A cupin domain-containing protein from Mycobacteriales offers a binder a chemically mixed surface, made mostly of β-strands, where aromatic and aliphatic side chains lie beside charged ones. A helical minibinder has to cover the nonpolar groups while accommodating polar neighbours that are costly to take out of water.

Target sequence: MRHFVRAAVAGTLVGAGVLGAGGATATPGVDITAVTLGRTQIPAGLSPFVAGTDLVVREITIAPGGSTGWHYHDGPVFGFVRSGTLTHPGPDCVGPVLHAGEFIYEPAGTWNVHIGRNLGAEPLILDVVYAPPLGFPLFQDAPAPECD

Starting binder, 77 residues: DDLVDLYLAAVARAEDLDDEEAQAIVKKVEDYMAKKDKGEATDDDFDELESAIRSYAAKHENMVAILFRTILARLKQ

Predicted starting complex, target first:
């Protein structure tokens, strides 16, 4: 088993993009770290996007009590829970509680504001596949919905 | 379709890696999806795919292994 050295960072770890999806507009992440495990591109001819798809895989670690912050994506996001328990409400503050091995799916769209929370006592580790259009950030921070 | 998107991602990465084992697993995923669409997929078909993915992921900590595990998680839902 191989691990990258991680730095614990208070606040949001934000994917690369034209504008940082950081803090000024949104609910930032808390006690969350990310390691990029790989990146490749799907060319325009094979991608649903005119510019192509920037395919990025990350290992996300959320300490107990931490969260991703509320956000949305410009492309679909897939993944699974490697270990721990993910509480994953959507824009109506309703959503599943996902356990190790269970599938994560986040449709693209500004309407689909969601958050990943670690309400447990153990580290939450996710393997996440981002598929935004080339040149877009991996996610965009958003304000919490009214129900939160 | 989320499963199709995952499959295409796995194809792209297995090709980039020039990894024959990964490419064989991509083919197994494609074949399983085709059987499932026809209502012909069996538990043995799934078990064979799961075994191949788990064997690959036990040997490799790379992007395509994560894509395969994500596909497997999706198929179990």
């Amino acid at each position: 088993m191989r691990h990258f050295v991680r730095a614990a960072v208070a606040g949001t770890l934000v994917g690369a993009g034209v504008l940082g999806a950081g803090g000024a507009t949104a609910t930032p992440g808390v006690d969350i770290t990310a390691v990029t495990l790989g990146r490749t591109q799907i060319p325009a001819g094979l991608s649903p996007f005119v510019a192509g798809t920037d395919l990025v895989v990350r290992e996300i670690t959320i300490a107990p009590g931490g969260s991703t912050g509320w956000h949305y994506h410009d492309g679909p996001v897939f993944g699974f829970v490697r270990s721990g328990t993910l509480t994953h409400p959507g824009p109506d503050c309703v959503g599943p509680v996902l356990h190790a091995g269970e599938f994560i799916y986040e449709p693209a769209g500004t309407w689909n504001v969601h958050i990943g929370r670690n309400l447990g006592a153990e580290p939450l580790i996710l393997d996440v596949v981002y598929a935004p259009p080339l040149g877009f950030p991996l996610f965009q921070d958003a304000p919490a919905p009214e129900c939160d | 379709d989320d499963l199709v998107d995952l499959y295409l991602a796995a194809v792209a990465r297995a090709e980039d890696l020039d990894d024959e084992e990964a490419q064989a697993i991509v083919k197994k995923v494609e074949d399983y999806m085709a059987k499932k669409d026809k209502g012909e997929a069996t538990d043995d078909d799934f078990d064979e795919l799961e075994s191949a993915i788990r064997s690959y992921a036990a040997k490799h900590e790379n992007m395509v292994a994560i894509l395969f595990r994500t596909i497997l998680a999706r198929l179990k839902q």

All structures and binding effects described here are computed, and none has been measured in the laboratory.

The starting binder meets the target through helices 1 and 4. Helix 1 runs from target Tyr105 and Phe78 across to Leu55 and Thr40. Helix 4 places Met63 against target Gly38, Arg39, Thr40, Leu55 and Val57, then continues to target Phe80 and Phe103. Each trial is made on the running best, initially the starting design, and compared with it.

Trial 1 makes Thr70Tyr in helix 4, where the threonine rests against target Phe78, Gly79 and Phe103. Predicted binding is reduced. No reliable bound arrangement emerges, possibly because the space over the glycine is too shallow for a ring.

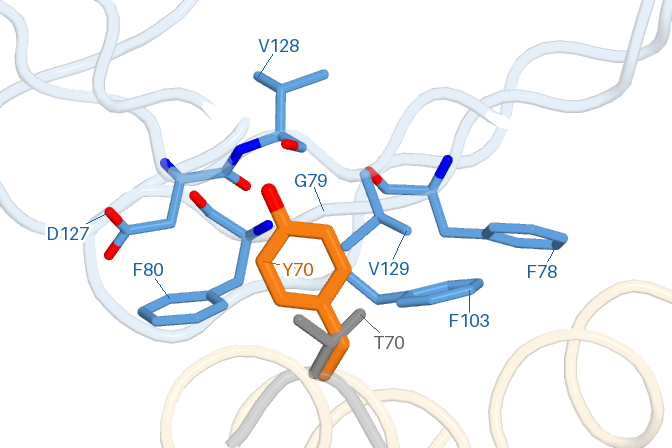
Thr70Tyr laid onto the earlier pose near target Phe78, Gly79 and Phe103, with the old side chain gray, the new one orange and target residues blue. Here and below, any dashes link polar atoms that lie close in one sampled model; the text goes by what most predictions agree on, which may be fewer bonds.

Trial 2, Arg69Gly, removes a helix 4 side chain that lies against target Phe80 and near the like charge of target Arg82. Predicted affinity is lower, and the binder's placement becomes uncertain. Lost packing and glycine's poor helix propensity may outweigh any relief from repulsion.

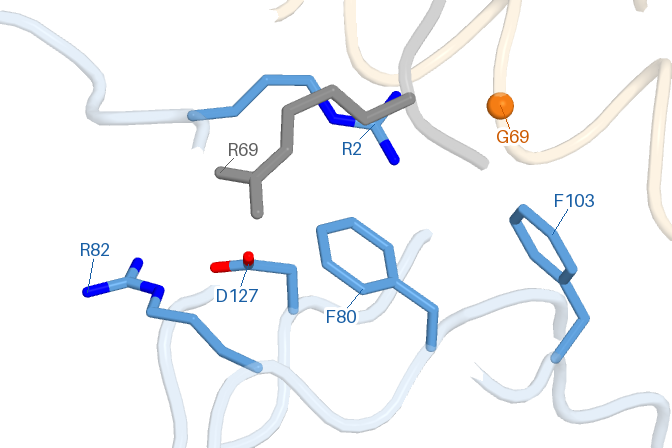
Arg69Gly, with target Phe80, Arg82 and Phe103.

In trial 3, Leu67Tyr replaces the helix 4 leucine that touches target Val129. The variant has lower predicted affinity. Its contacts cannot be assigned with confidence, but a larger, hydroxyl-bearing ring may fit this aliphatic contact poorly.

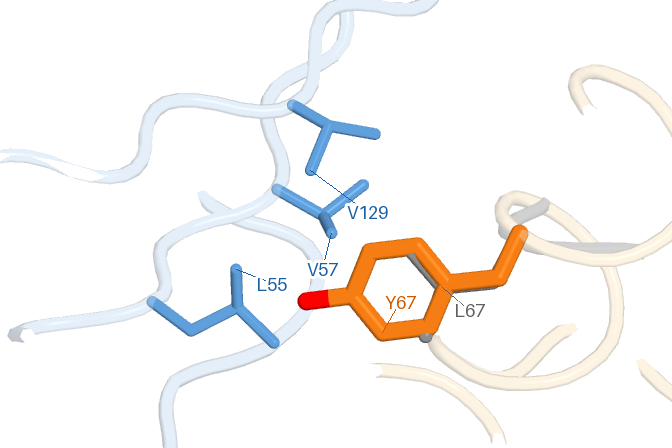
Leu67Tyr laid onto the earlier pose, beside target Leu55, Val57 and Val129.

Trial 4 tests Thr70Glu, again at the threonine covering target Phe78, Gly79 and Phe103. Predicted binding is reduced, with no well-defined complex. Burying a carboxylate between phenyl rings would probably carry a desolvation cost.

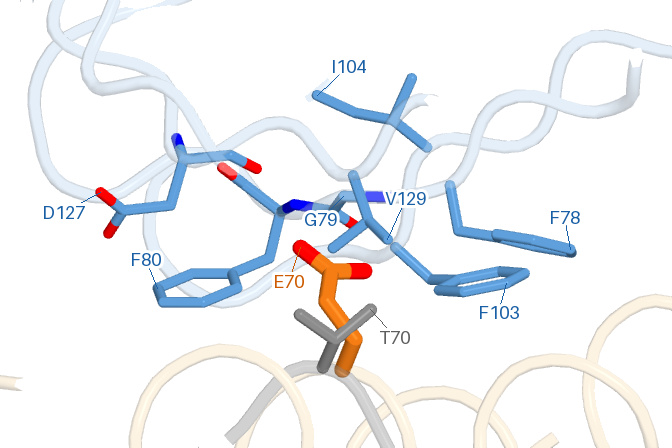
Thr70Glu superimposed on the earlier pose, with target Phe78, Gly79, Phe103 and Asp127.

Trial 5, Leu67Lys, puts a charge in place of the leucine next to target Val129. Predicted affinity is lower. The model settles on no clear docking, and a plausible reason is that valine offers an ammonium group nothing in exchange for its water.

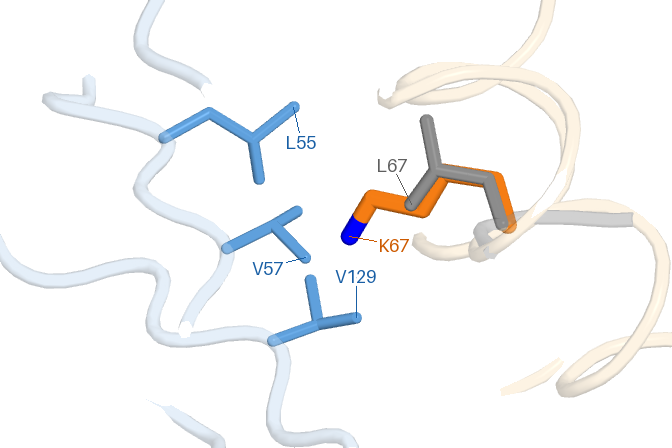
Leu67Lys laid onto the earlier pose, near target Leu55, Val57 and Val129.

Trial 6 combines Asp2Arg+Gln77Ala. Binder Asp2 in helix 1 touches target Phe78 and Tyr105, while the binder's terminal Gln77 touches target Phe103. The pair reduces predicted binding. Without a dependable pose, the contacts cannot say which substitution is responsible.

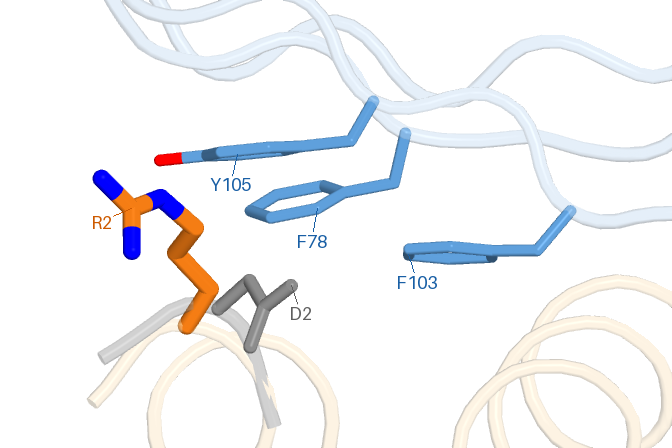
Asp2Arg overlaid on the earlier pose, with target Phe78, Phe103 and Tyr105.

Trial 7 makes Ile66Tyr in helix 4, where isoleucine meets target Leu37, Val57 and Asp127. Predicted affinity is lower, and the binding geometry is unresolved. The ring may be too large to fit between helix and sheet.

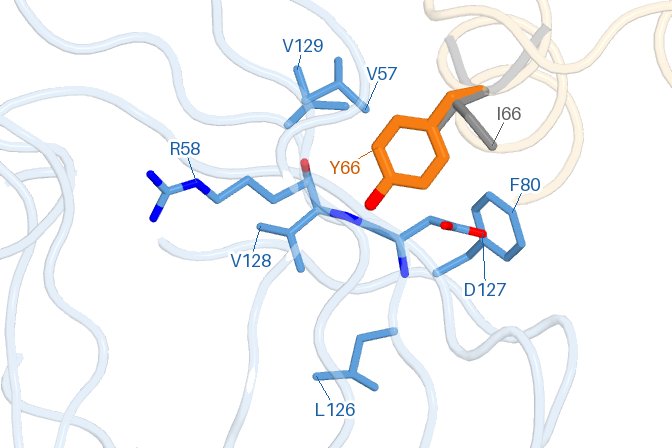
Ile66Tyr laid onto the earlier pose, near target Val57, Phe80 and Asp127.

Trial 8, Ile66Thr, changes the same isoleucine over target Leu37, Val57 and Asp127. Predicted binding is greatly improved, and this variant becomes the running best. Thr66 keeps the contacts with Val57 and Asp127 and adds a hydrogen bond to the aspartate, while binder Ala73 gains contact with target Phe80. Threonine probably suits this boundary because it is compact and offers both a methyl group for the valine and a hydroxyl for the carboxylate.

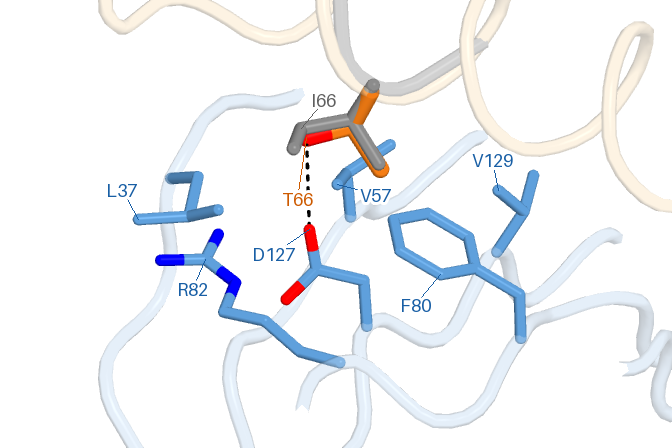
Ile66Thr, with target Leu37, Val57 and Asp127.

Trial 9 pairs Arg13Val+Glu61Lys. Arg13 in helix 1 leans on target Thr40, and Glu61, in a binder loop, has no persistent target contact. Predicted affinity is higher, so both substitutions are carried forward. Val13 only grazes target Thr40 and Leu55, and Lys61 finds no steady partner. Binder Asp5 loses its contact with target Phe78, and Thr66 loses its hydrogen bond to target Asp127. These contacts do not explain the gain, and neither substitution can be credited alone. The result does suggest that the hydrogen bond is dispensable.

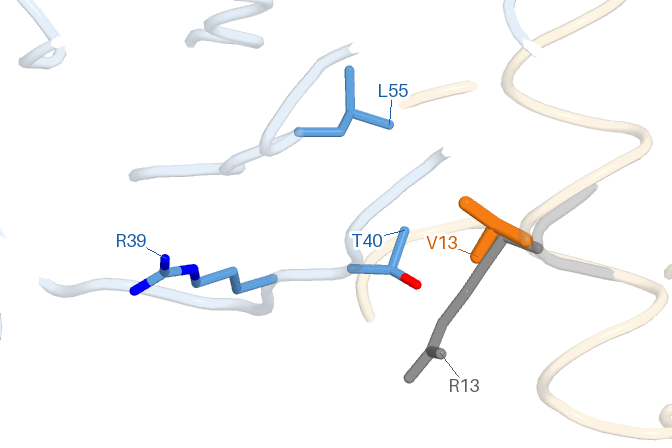
Arg13Val, with target Arg39, Thr40 and Leu55.

In trial 10, Leu6Trp+Arg74Val alters both interface helices, where Leu6 touches target Phe78 and Phe103 and Arg74 lies along that same Phe103. Predicted binding is sharply reduced, and the binder has no trustworthy placement. Tryptophan may crowd the aromatic patch, valine may fall short of it, or both.

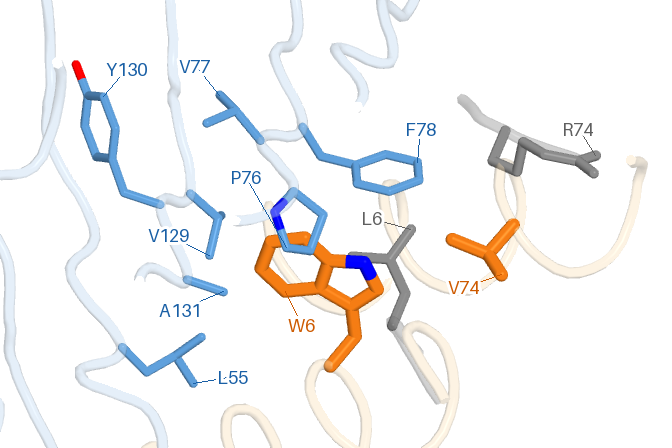
Leu6Trp+Arg74Val, with target Leu55, Phe78 and Val129.

Trial 11 is Asp16Gln+Thr66Arg. Asp16 in helix 1 now just brushes target Thr40, and binder Thr66 sits on target Val57 and Asp127. Predicted affinity is much lower. The binder docks differently: Gln16 touches target Leu37 and Val57 and makes a backbone hydrogen bond with target Arg6, while Arg66 meets target Phe80 and Phe103 and hydrogen bonds to the backbone of target Gly101. The shift could reflect an arginine too long for the threonine's site, although its effect is not isolated.

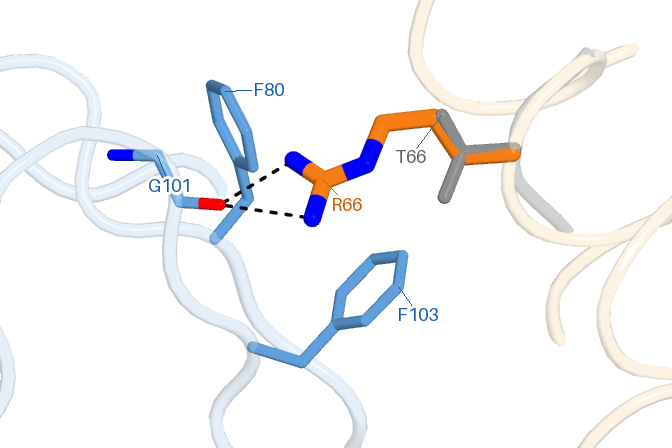
Thr66Arg with the old binder laid onto the new pose, near target Phe80, Gly101 and Phe103.

Trial 12, Leu6Thr+Arg69Met, replaces the leucine on target Phe78 and Phe103 and the arginine beside target Phe80 and Arg82. Predicted binding is strongly reduced, leaving no convincing model of the complex. Threonine may cover the rings less well than leucine, and methionine may not reproduce the arginine's packing.

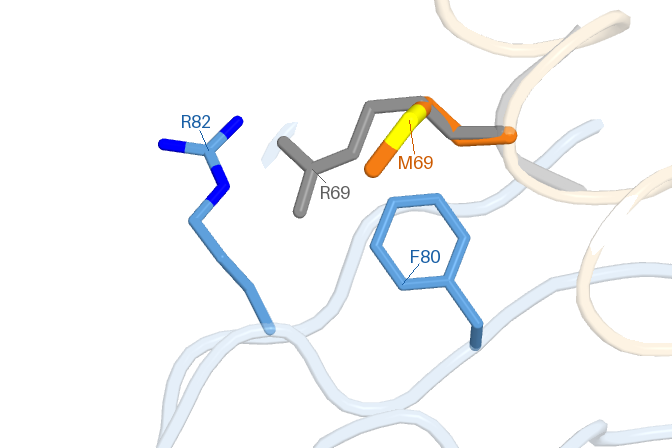
Arg69Met superimposed on the earlier pose, with target Phe80 and Arg82.

Trial 13 makes Thr70Met at the threonine facing target Phe78, Gly79 and Phe103. The result is a much lower predicted affinity. Met70 retains Phe78 and Gly79 and reaches target Asp127, Val128 and Val129, but both it and binder Ala73 lose Phe103. Binder Gln77 now touches that phenylalanine and hydrogen bonds to its backbone, and binder Asp5 regains target Phe78, yet these additions do not compensate. Together with the tyrosine and glutamate variants, this suggests that position 70 needs a short side chain.

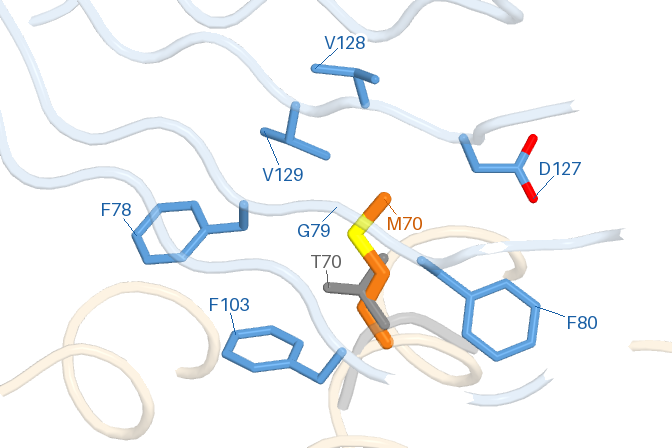
Thr70Met, with target Phe78, Gly79, Phe103, Asp127 and Val129.

Trial 14 combines Asp2Leu+Arg69Ala. The aspartate touches target Phe78 and Tyr105, and the arginine lies on target Phe80 near Arg82. Predicted binding is greatly reduced. In a changed pose, Leu2 touches only target Tyr105, and Ala69 has no lasting contact. Either substitution could contribute, but every variant lacking Arg69 fares worse, which suggests that its packing is worth the nearby like charge.

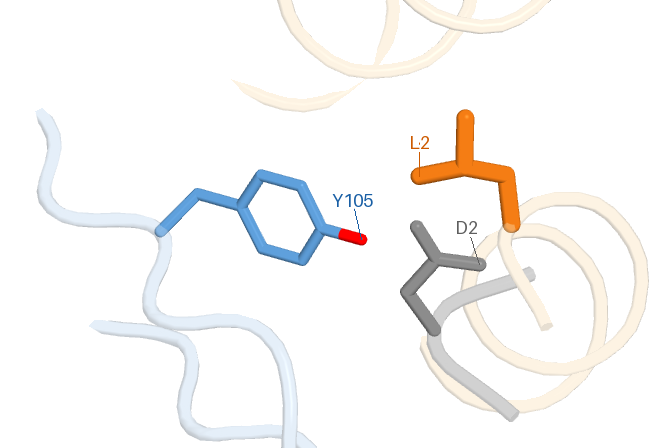
Asp2Leu with the old binder laid onto the new pose, beside target Tyr105.

In trial 15, Ala12Met+Thr66Arg lengthens the helix 1 alanine on target Ile42 and the threonine on target Val57 and Asp127. Predicted affinity is far lower, with no clear binding mode. Both variants carrying Arg66 do badly, consistent with limited room there, though Met12 may add its own cost.

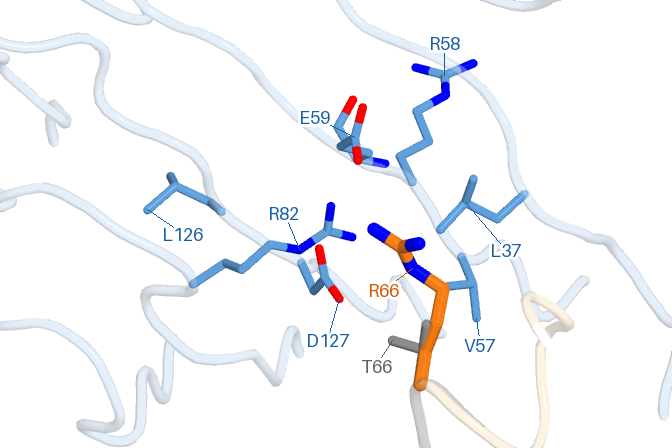
Thr66Arg laid onto the earlier pose, near target Leu37, Val57, Arg82 and Asp127.

Trial 16, Ala9Leu, enlarges a helix 1 residue that makes only marginal contact with target Leu55. Predicted binding is improved, and the substitution joins the running best. Leu9 packs against Leu55 and reaches Pro48 and Phe49 in a target loop. It probably fills a nonpolar space that alanine leaves open.

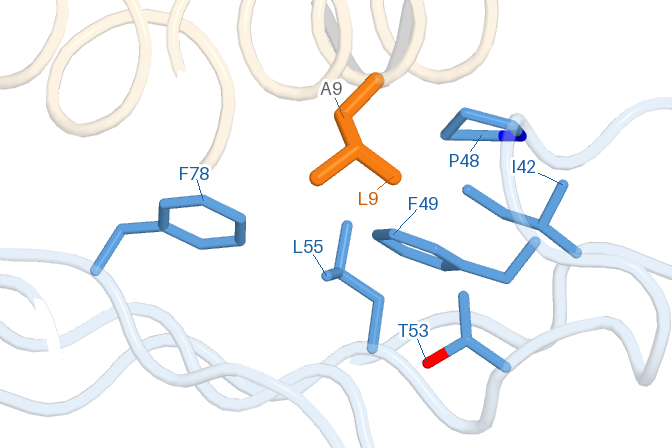
Ala9Leu, with target Pro48, Phe49 and Leu55.

Trial 17 makes Asp5Ser in helix 1, where the aspartate now rests on target Phe49. Predicted binding is essentially unchanged, and the running best keeps Asp5. Serine touches the same ring, so this contact seems not to depend on charge.

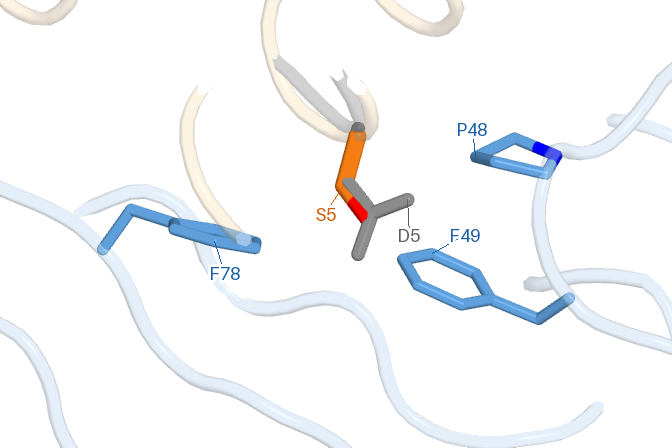
Asp5Ser, with target Pro48, Phe49 and Phe78.

The best design in the series carries Ala9Leu+Arg13Val+Glu61Lys+Ile66Thr. Its predicted affinity is much higher than that of the starting binder, and its interface is modelled with confidence.

Final sequence: DDLVDLYLLAVAVAEDLDDEEAQAIVKKVEDYMAKKDKGEATDDDFDELESAIRSYAAKHKNMVATLFRTILARLKQ

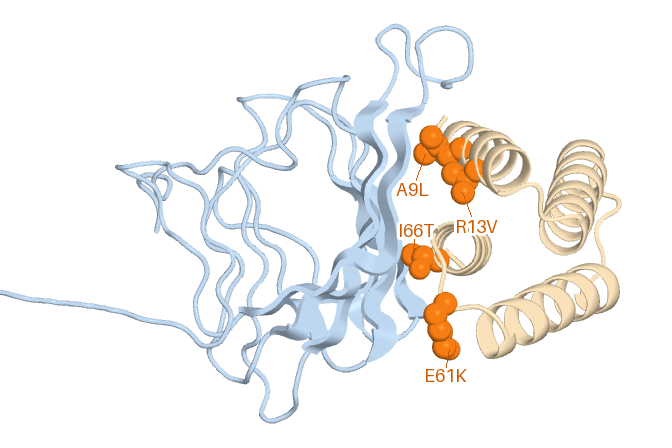
The whole final complex, with the target pale blue, the binder pale orange and the side chains that differ from the start as orange spheres.

On binder helix 4, the predictions favor compact side chains against the sheet: threonine at 66 beside target Val57 and Asp127, and threonine at 70 over target Phe78, Gly79 and Phe103. They also favor leucine at 67 against target Val129 and arginine at 69 against target Phe80, despite the neighbouring positive charge. Binder Met63, Ala73 and Arg74 complete this face, although none is tested alone.

On helix 1, the predictions favor leucine at 9, which reaches target Pro48, Phe49 and Leu55, flanked by binder Leu8 on target Pro48 and Ala12 on target Ile42. Support for keeping binder Asp2 and Leu6 on the aromatic patch, and for Val13 with the loop residue Lys61, comes only from paired substitutions. Position 5 accepts aspartate or serine. The changes to avoid, by these predictions, are long or bulky side chains at 66 and 70, tyrosine or lysine at 67, and removal of Arg69 merely to ease a charge repulsion.